The target is a carbohydrate-binding protein from Granulicella.

Target sequence: MRKILLGPDSRKTNEAATDWIDLCEQTTAEISSEDHLHPLEDALRLGTEGGWRASTPGPQQIRLKFNSPQHIRRIRLEFTETQVSRSQEFALFVTTAREPRREILRQQWSFSPSGSTTELEDYKVDLPGVTVIDLELDPGRHDAGVFASLQALLIG

Starting nanobody (VHH), numbered sequentially along the chain: EVQLVESGGGTVQPGGSLRLSCEVSGTNFRILSAGWDRQAPGKQRELVATINDAGGTYYADSVKGRFAISRDKDKNTVYLEMNNLKPEDTAVYYCDVFLEDPSSGFLGWSWGQGTQVTVSS

Co-folded model of the target and the binder:
């Protein structure tokens, strides 16, 4: 009988915590815009602060093209908005060796400076052979000075 | 485990109509997204139509206005109504769904074996 002994802190496996793909190394990114003070890399690296922010109002696109097909088991997104009351909708699309580009998730969240300022989404998935991940963001308001944001996107 | 069974394929003359069905069965699942793609001989698989959980739809340009995707949530069945069929619509049509297990939040694909549609005189 084979047994795996879980350690005293078993709330999360080390495998899940340590298995994030290095997206900066493993992908080529195509983006609609970025604020130079908040480049995409600041959302893709573990432990980086600040996140990505758009430099143009309105809907945004972030496409990550993997250098080689990936088997993805976890997708984590974090969004933060502390300055304005607005919504943000995201839609996540995947392309695999088997499937053409396909929406898999869509969520909307409302932010306000005095209320909810952070949205955290953490999905357990089984997506073999992923070659592209697309993220579409709509900041809810298209006023000048209102921009889509992405605090973190981690894929493992 | 979830299974998809496609039906409704067959041979039809140009200008004809077919209705494809995809029945999803199994335990403890919620459909987040459903769709149809197709693969003709010697061609790449292409997305034909999708429907999301809120009922929003997408259609490839080649079928827009001729095909309609819908679903029956009570029967866990996804439909593709195909009208004014053309020889270039000849392909194996595949249903797929992206599913959530509500108890764990786990997400994954499930897909069918395909059903042949042939448009010929």
């Amino acid at each position: 009988m084979r047994k795996i002994l879980l350690g005293p802190d078993s709330r999360k496996t080390n495998e899940a915590a340590t298995d994030w793909i290095d997206l900066c190394e493993q992908t080529t990114a195509e983006i609609s815009s970025e604020d130079h003070l908040h480049p995409l890399e600041d959302a893709l690296r573990l432990g980086t602060e600040g996140g990505w922010r758009a430099s143009t109002p309105g809907p945004q696109q972030i496409r990550l093209k993997f250098n080689s097909p990936q088997h993805i088991r976890r997708i984590r997104l974090e969004f933060t908005e502390t300055q304005v009351s607005r919504s943000q909708e995201f839609a996540l699309f995947v392309t695999t060796a088997r499937e053409p580009r396909r929406e898999i998730l869509r969520q909307q969240w409302s932010f306000s400076p005095s209320g909810s300022t952070t949205e955290l989404e953490d999905y357990k998935v089984d997506l073999p052979g992923v070659t592209v991940i697309d993220l579409e963001l709509d900041p809810g308001r298209h006023d000048a000075g209102v921009f889509a944001s992405l605090q973190a996107l981690l894929i493992g | 485990e979830v299974q998809l069974v496609e039906s409704g394929g067959g041979t039809v003359q140009p200008g004809g109509s077919l209705r494809l069905s995809c029945e999803v069965s199994g335990t403890n699942f919620r459909i987040l997204s459903a769709g149809w793609d197709r693969q003709a001989p010697g061609k790449q698989r292409e997305l034909v139509a999708t429907i999301n959980d809120a009922g929003g739809t997408y259609y490839a340009d080649s079928v827009k206005g001729r095909f309609a995707i819908s679903r029956d949530k009570d029967k866990n069945t996804v439909y593709l109504e195909m009208n004014n069929l053309k020889p270039e619509d000849t392909a194996v049509y595949y249903c797929d769904v992206f599913l959530e297990d509500p108890s764990s939040g786990f997400l994954g694909w499930s897909w069918g074996q395909g059903t042949q549609v042939t448009v010929s005189s």

All structures and binding outcomes here are computational predictions, and none has been checked by experiment.

## Variant 1: W109T

W109T, in CDR3, is predicted to weaken binding relative to the starting design, which remains the reference. The tryptophan rests against target R102, I104 and L127, a surface made of two aliphatic side chains and a long arginine. With threonine, the nanobody has no reliably placed pose. A small polar residue probably cannot cover the area that the indole ring does.

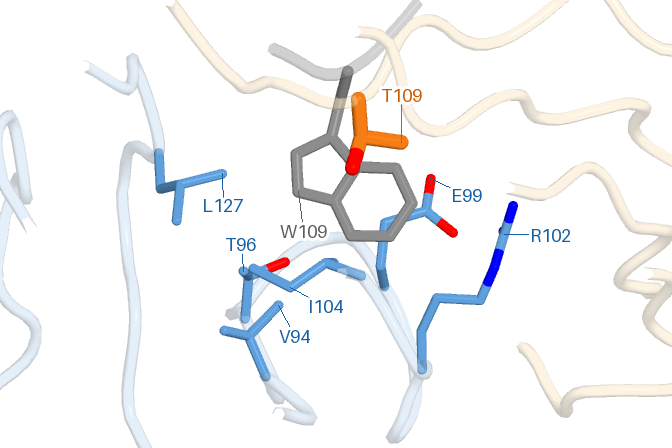
W109T overlaid on the reference pose, with the old side chain in gray, the new one in orange, and target V94, T96, E99, R102, I104 and L127 in blue. Throughout, dashed lines are the polar contacts of just the one model drawn; only those that persist from model to model count as bonds in the text.

## Variant 2: S33V

The CDR1 substitution S33V gives a much better predicted binder and becomes the reference. Serine hydrogen bonds to target R102 and to the backbone of target E103. Valine gives up those bonds and instead packs against target E103 and I104.

Contacts shift elsewhere too. In the binder's framework, D37 gains a salt bridge to target R102, and L47 settles against the same arginine. Binder F106 loses its contact with target D126, as does binder W111 with target R98. Hydrogen bonds at an interface largely replace bonds to water, so a plausible reading is that nonpolar packing near target I104, together with the rearrangement around it, is worth more than the serine's polar contacts.

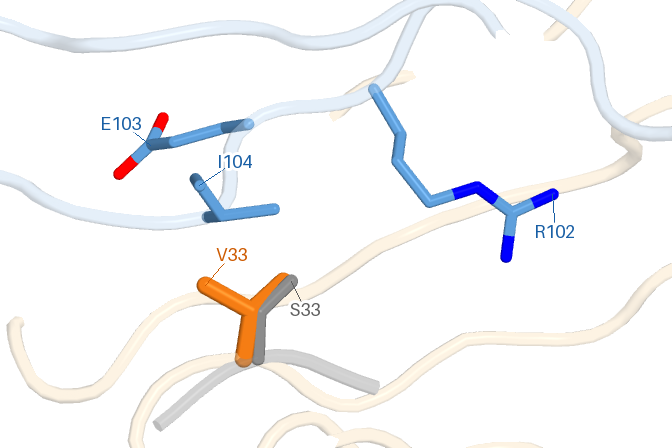
S33V beside target R102, E103 and I104.

## Variant 3: G56R

Adding G56R in CDR2 is predicted to strengthen binding, so the reference is now S33V/G56R. Glycine has no consistent contact with the target, whereas the arginine lies against target R106. Meanwhile, binder V33 and N52 both stop packing against target E103.

The new contact puts two positive charges close together, which looks unattractive on charge alone. Arginines do have long aliphatic stems and flat guanidinium groups that can stack, however, and the added packing may outweigh the repulsion.

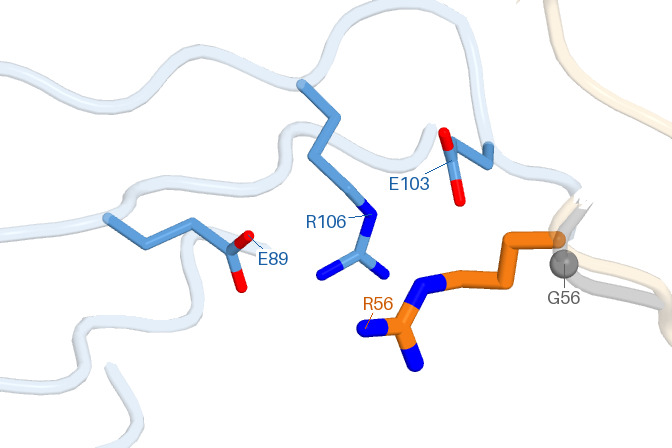
G56R with target E89, E103 and R106.

## Variant 4: L107V

With L107V in CDR3, the design is predicted to bind far worse, and leucine stays. Binder L107 does two jobs: its side chain nestles against target L105, Y123 and V125, while its backbone hydrogen bonds to the backbones of target K124 and D126, much as neighbouring strands pair.

The valine variant yields no trustworthy pose. Valine is still hydrophobic, but it is one carbon shorter and branches closer to the main chain, so it may be unable to reach the patch while the backbone stays paired.

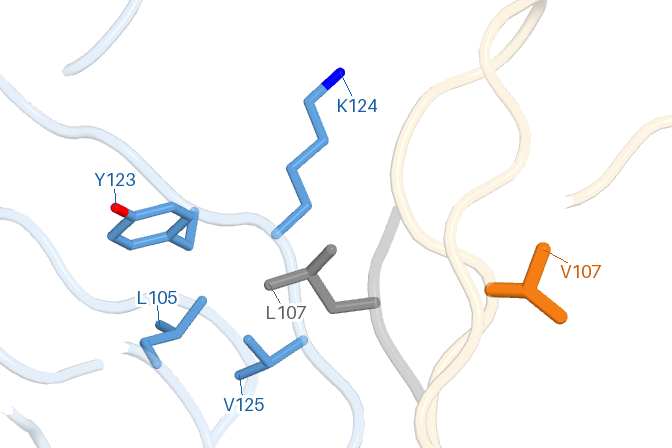
L107V placed on the reference pose, with target L105, Y123, K124 and V125.

## Variant 5: R56N

R56N is computed to be unfavorable, and the reference keeps its arginine. Asparagine removes the like-charge pairing with target R106, but it only grazes the residue that arginine packs against. Since both glycine and asparagine fall short of arginine, reach seems to matter more at this CDR2 position than avoiding a nearby positive charge.

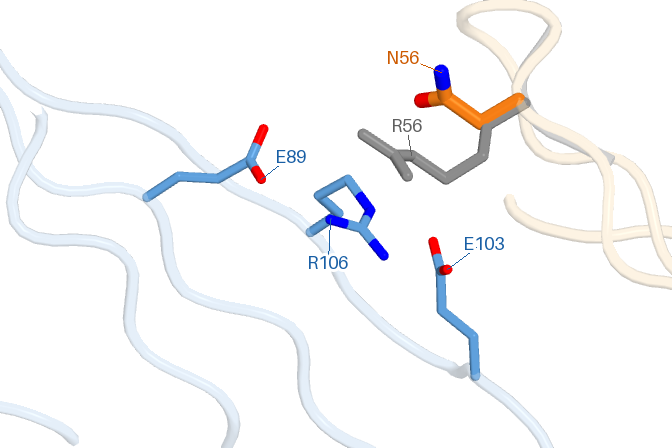
R56N with target E89, E103 and R106.

## Variant 6: L107P

L107P is predicted to weaken binding sharply and is dropped. No dependable pose emerges to compare with the leucine's, but proline plausibly interferes with both of its jobs. It has no amide hydrogen to donate and restricts the main chain, which suits pairing with target K124 and D126 poorly. Its compact ring also offers little reach toward target L105, Y123 and V125.

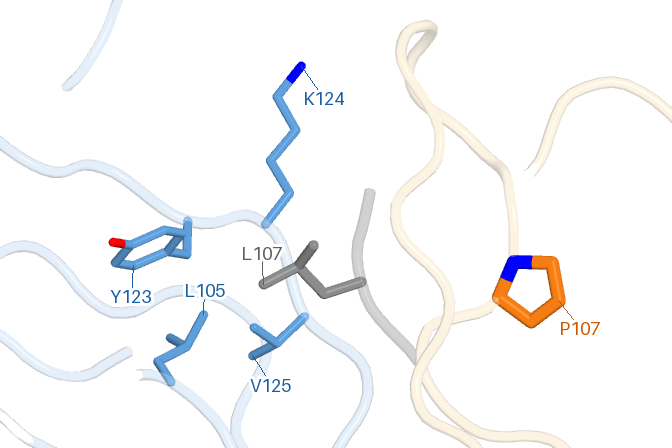
L107P superimposed on the reference pose, with target L105, Y123, K124 and V125.

## Variant 7: W109I

W109I makes a much poorer predicted binder, leaving the reference unchanged. Where tryptophan spans target R102, I104 and L127, the isoleucine variant cannot be positioned with confidence. Polarity could have explained the threonine result, but isoleucine is nonpolar, so hydrophobicity alone appears insufficient. Both replacements are β-branched and lack a broad, flat face, which points to shape.

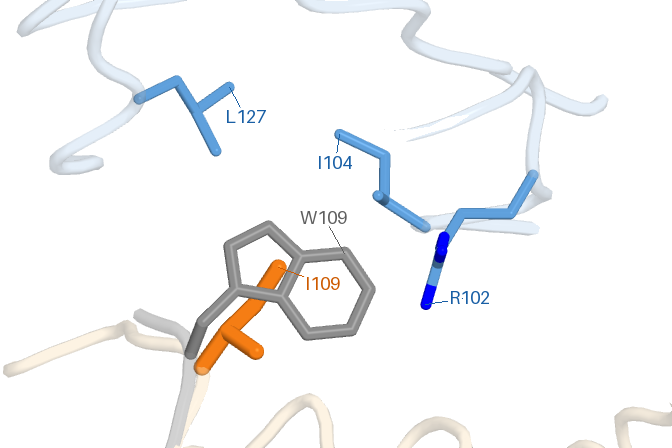
W109I overlaid on the reference pose, with target R102, I104 and L127.

## Variant 8: G105L

The CDR3 substitution G105L is computed to be strongly unfavorable and is not kept. The glycine only brushes target K124, and the leucine variant has no settled pose, so the contacts do not explain the result. The loop may need a backbone conformation that glycine adopts easily, or it may lack room for a bulky side chain.

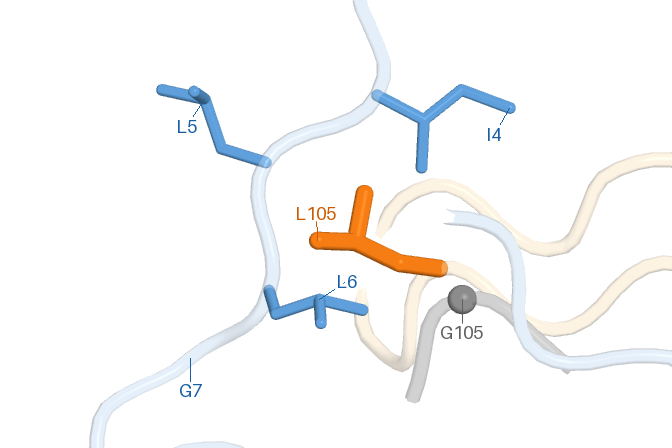
G105L with target I4, L5, L6 and G7.

## Variant 9: F98N

The F98N variant is predicted to bind much worse, so phenylalanine remains. In the reference, this CDR3 ring touches target I104 and L127, the same hydrophobic pair that binder W109 contacts. With asparagine, the placement of the nanobody becomes uncertain. A small amide is probably a poor partner for two aliphatic side chains, which offer it no hydrogen bonds in return for shedding water.

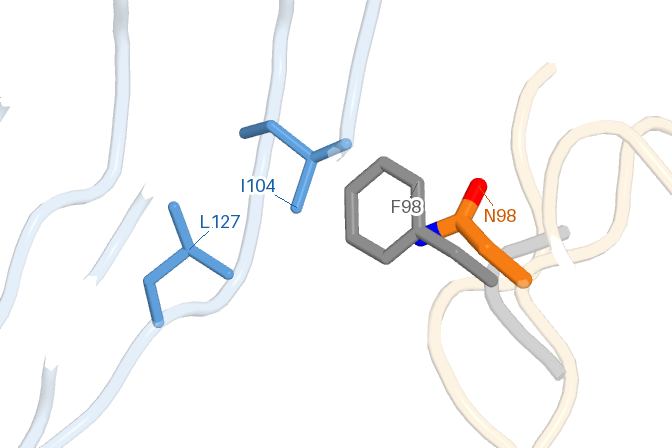
F98N placed on the reference pose, next to target I104 and L127.

## Variant 10: N52R

In CDR2, N52R is predicted to weaken binding greatly and is discarded. The asparagine hydrogen bonds to target E103. An arginine could in principle form a salt bridge with that glutamate, yet no convincing complex is modelled. It may simply be too long for a spot where a short amide already reaches its partner, since opposite charges help only if the geometry fits.

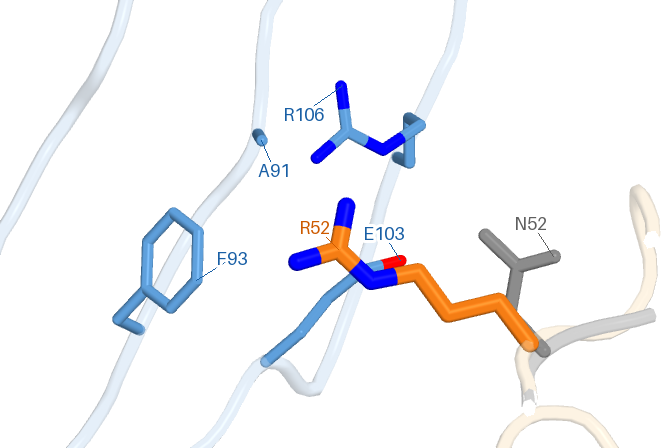
N52R superimposed on the reference pose, with target A91, F93, E103 and R106.

## Variant 11: W109F

W109F is predicted to bind better, making S33V/G56R/W109F the reference. Phenylalanine keeps the tryptophan's contacts with target R102, I104 and L127 and adds target V94 and E99. In the framework, binder D37 now meets target P100 and binder W111 regains target R98, although binder R45 loses its salt bridge to target E99.

Taken with threonine and isoleucine, this suggests that the position needs an aromatic ring. The smaller phenyl group may seat more snugly than indole and let neighbouring residues close in.

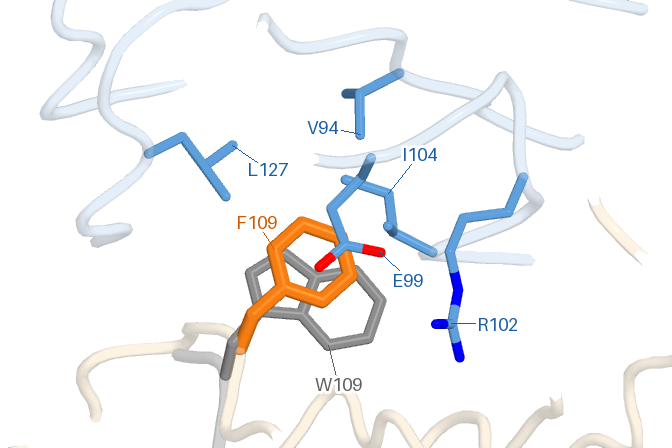
W109F among target V94, E99, R102, I104 and L127.

## Variant 12: L107Y

L107Y is a far poorer predicted binder than the reference and is not carried forward. Tyrosine preserves the backbone hydrogen bonds to target K124 and D126 and still contacts target Y123, but it loses the leucine's packing against target L105 and V125. Backbone pairing therefore seems insufficient by itself. The long, rigid ring probably cannot follow the contours of a patch that leucine fits.

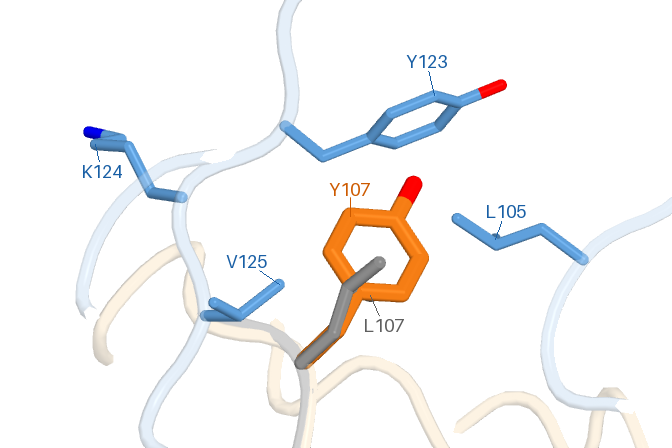
L107Y with target L105, Y123, K124 and V125.

## Variant 13: F98M

F98M is computed to be highly unfavorable, so the reference stands. At this stage the phenylalanine packs against target I104, and with methionine there is no reliable pose. Methionine is hydrophobic and similar in size, but it is flexible and has no ring. Together with the asparagine result, this suggests that a rigid, flat side chain matters here.

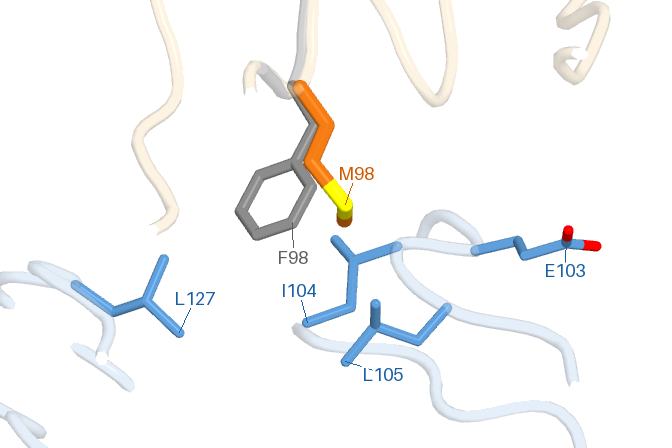
F98M overlaid on the reference pose, with target E103, I104, L105 and L127.

## Variant 14: G108D

With G108D, the nanobody is predicted to bind much worse, and glycine is retained. This CDR3 residue sits between binder L107 and F109 and makes only glancing contact with target D126. The variant's binding mode is unresolved. Repulsion between the two aspartates is one possible cause, and crowding or strain in the loop is another, but a single substitution cannot separate them.

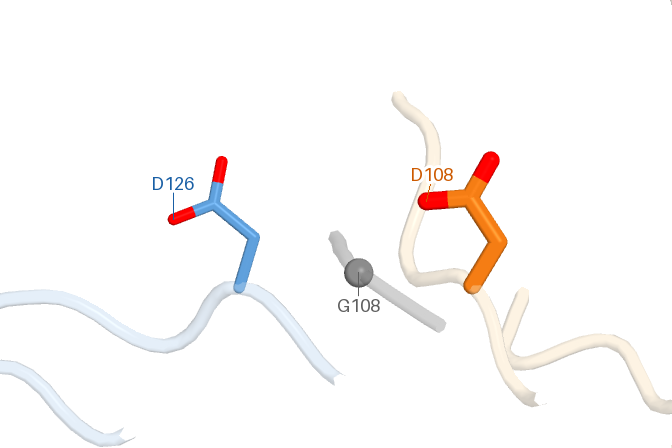
G108D with target D126.

## Variant 15: L107V alongside F109

L107V, now made in the reference that carries W109F, is again predicted to weaken binding severely and is rejected. Leucine still packs against target L105, Y123 and V125 and pairs with the backbone of target K124 and D126, while valine again leaves the pose in doubt. The same outcome in both backgrounds suggests that the preference for leucine is local, whichever of the two aromatics occupies binder position 109.

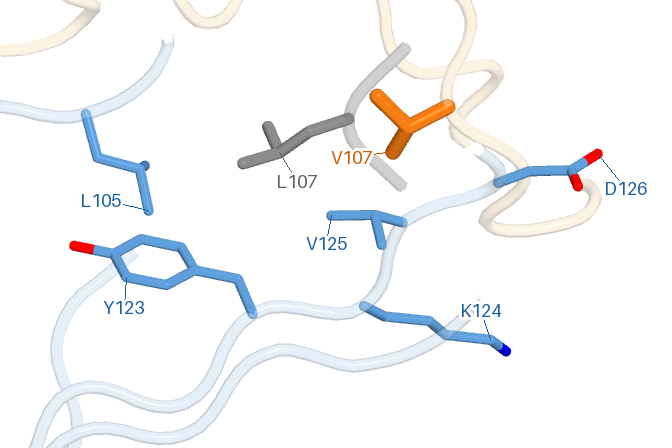
L107V with target L105, Y123, K124, V125 and D126.

## What the predictions favor

The best design overall is S33V/G56R/W109F, which has a confidently modelled interface and is predicted to bind far better than the start.

Final sequence: EVQLVESGGGTVQPGGSLRLSCEVSGTNFRILVAGWDRQAPGKQRELVATINDAGRTYYADSVKGRFAISRDKDKNTVYLEMNNLKPEDTAVYYCDVFLEDPSSGFLGFSWGQGTQVTVSS

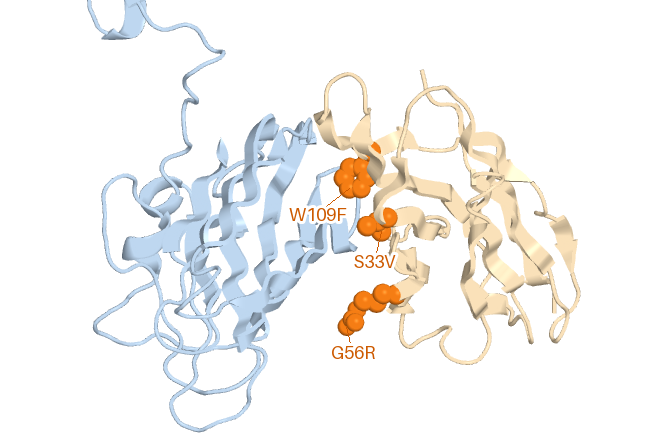
The whole final complex, with the target in pale blue, the binder in pale orange and the side chains changed by S33V/G56R/W109F as orange spheres.

The predictions favor a binder whose CDR3 covers the target's hydrophobic residues with closely matched shapes. That means leucine at 107, packed against target L105, Y123 and V125 with its backbone paired to target K124 and D126. It also means phenylalanine at 98 against target I104, and an aromatic at 109, preferably phenylalanine, across target V94, E99, R102, I104 and L127.

Around that core, the favored binder has a small hydrophobic valine at 33, a short hydrogen-bonding asparagine at 52 for target E103, and an arginine at 56 long enough to lie against target R106. The final model also has a salt bridge from binder D96 to target R102 and framework contacts along target R98 to P100, although no variant tests those positions.

The predictions argue against replacing the binder's rings at 98 and 109 with nonaromatic residues, reshaping L107, putting a long arginine at 52, or adding bulk at G105 or an acidic side chain at G108. Even swaps that look conservative, such as leucine to valine or phenylalanine to methionine, carry a large predicted cost on this surface.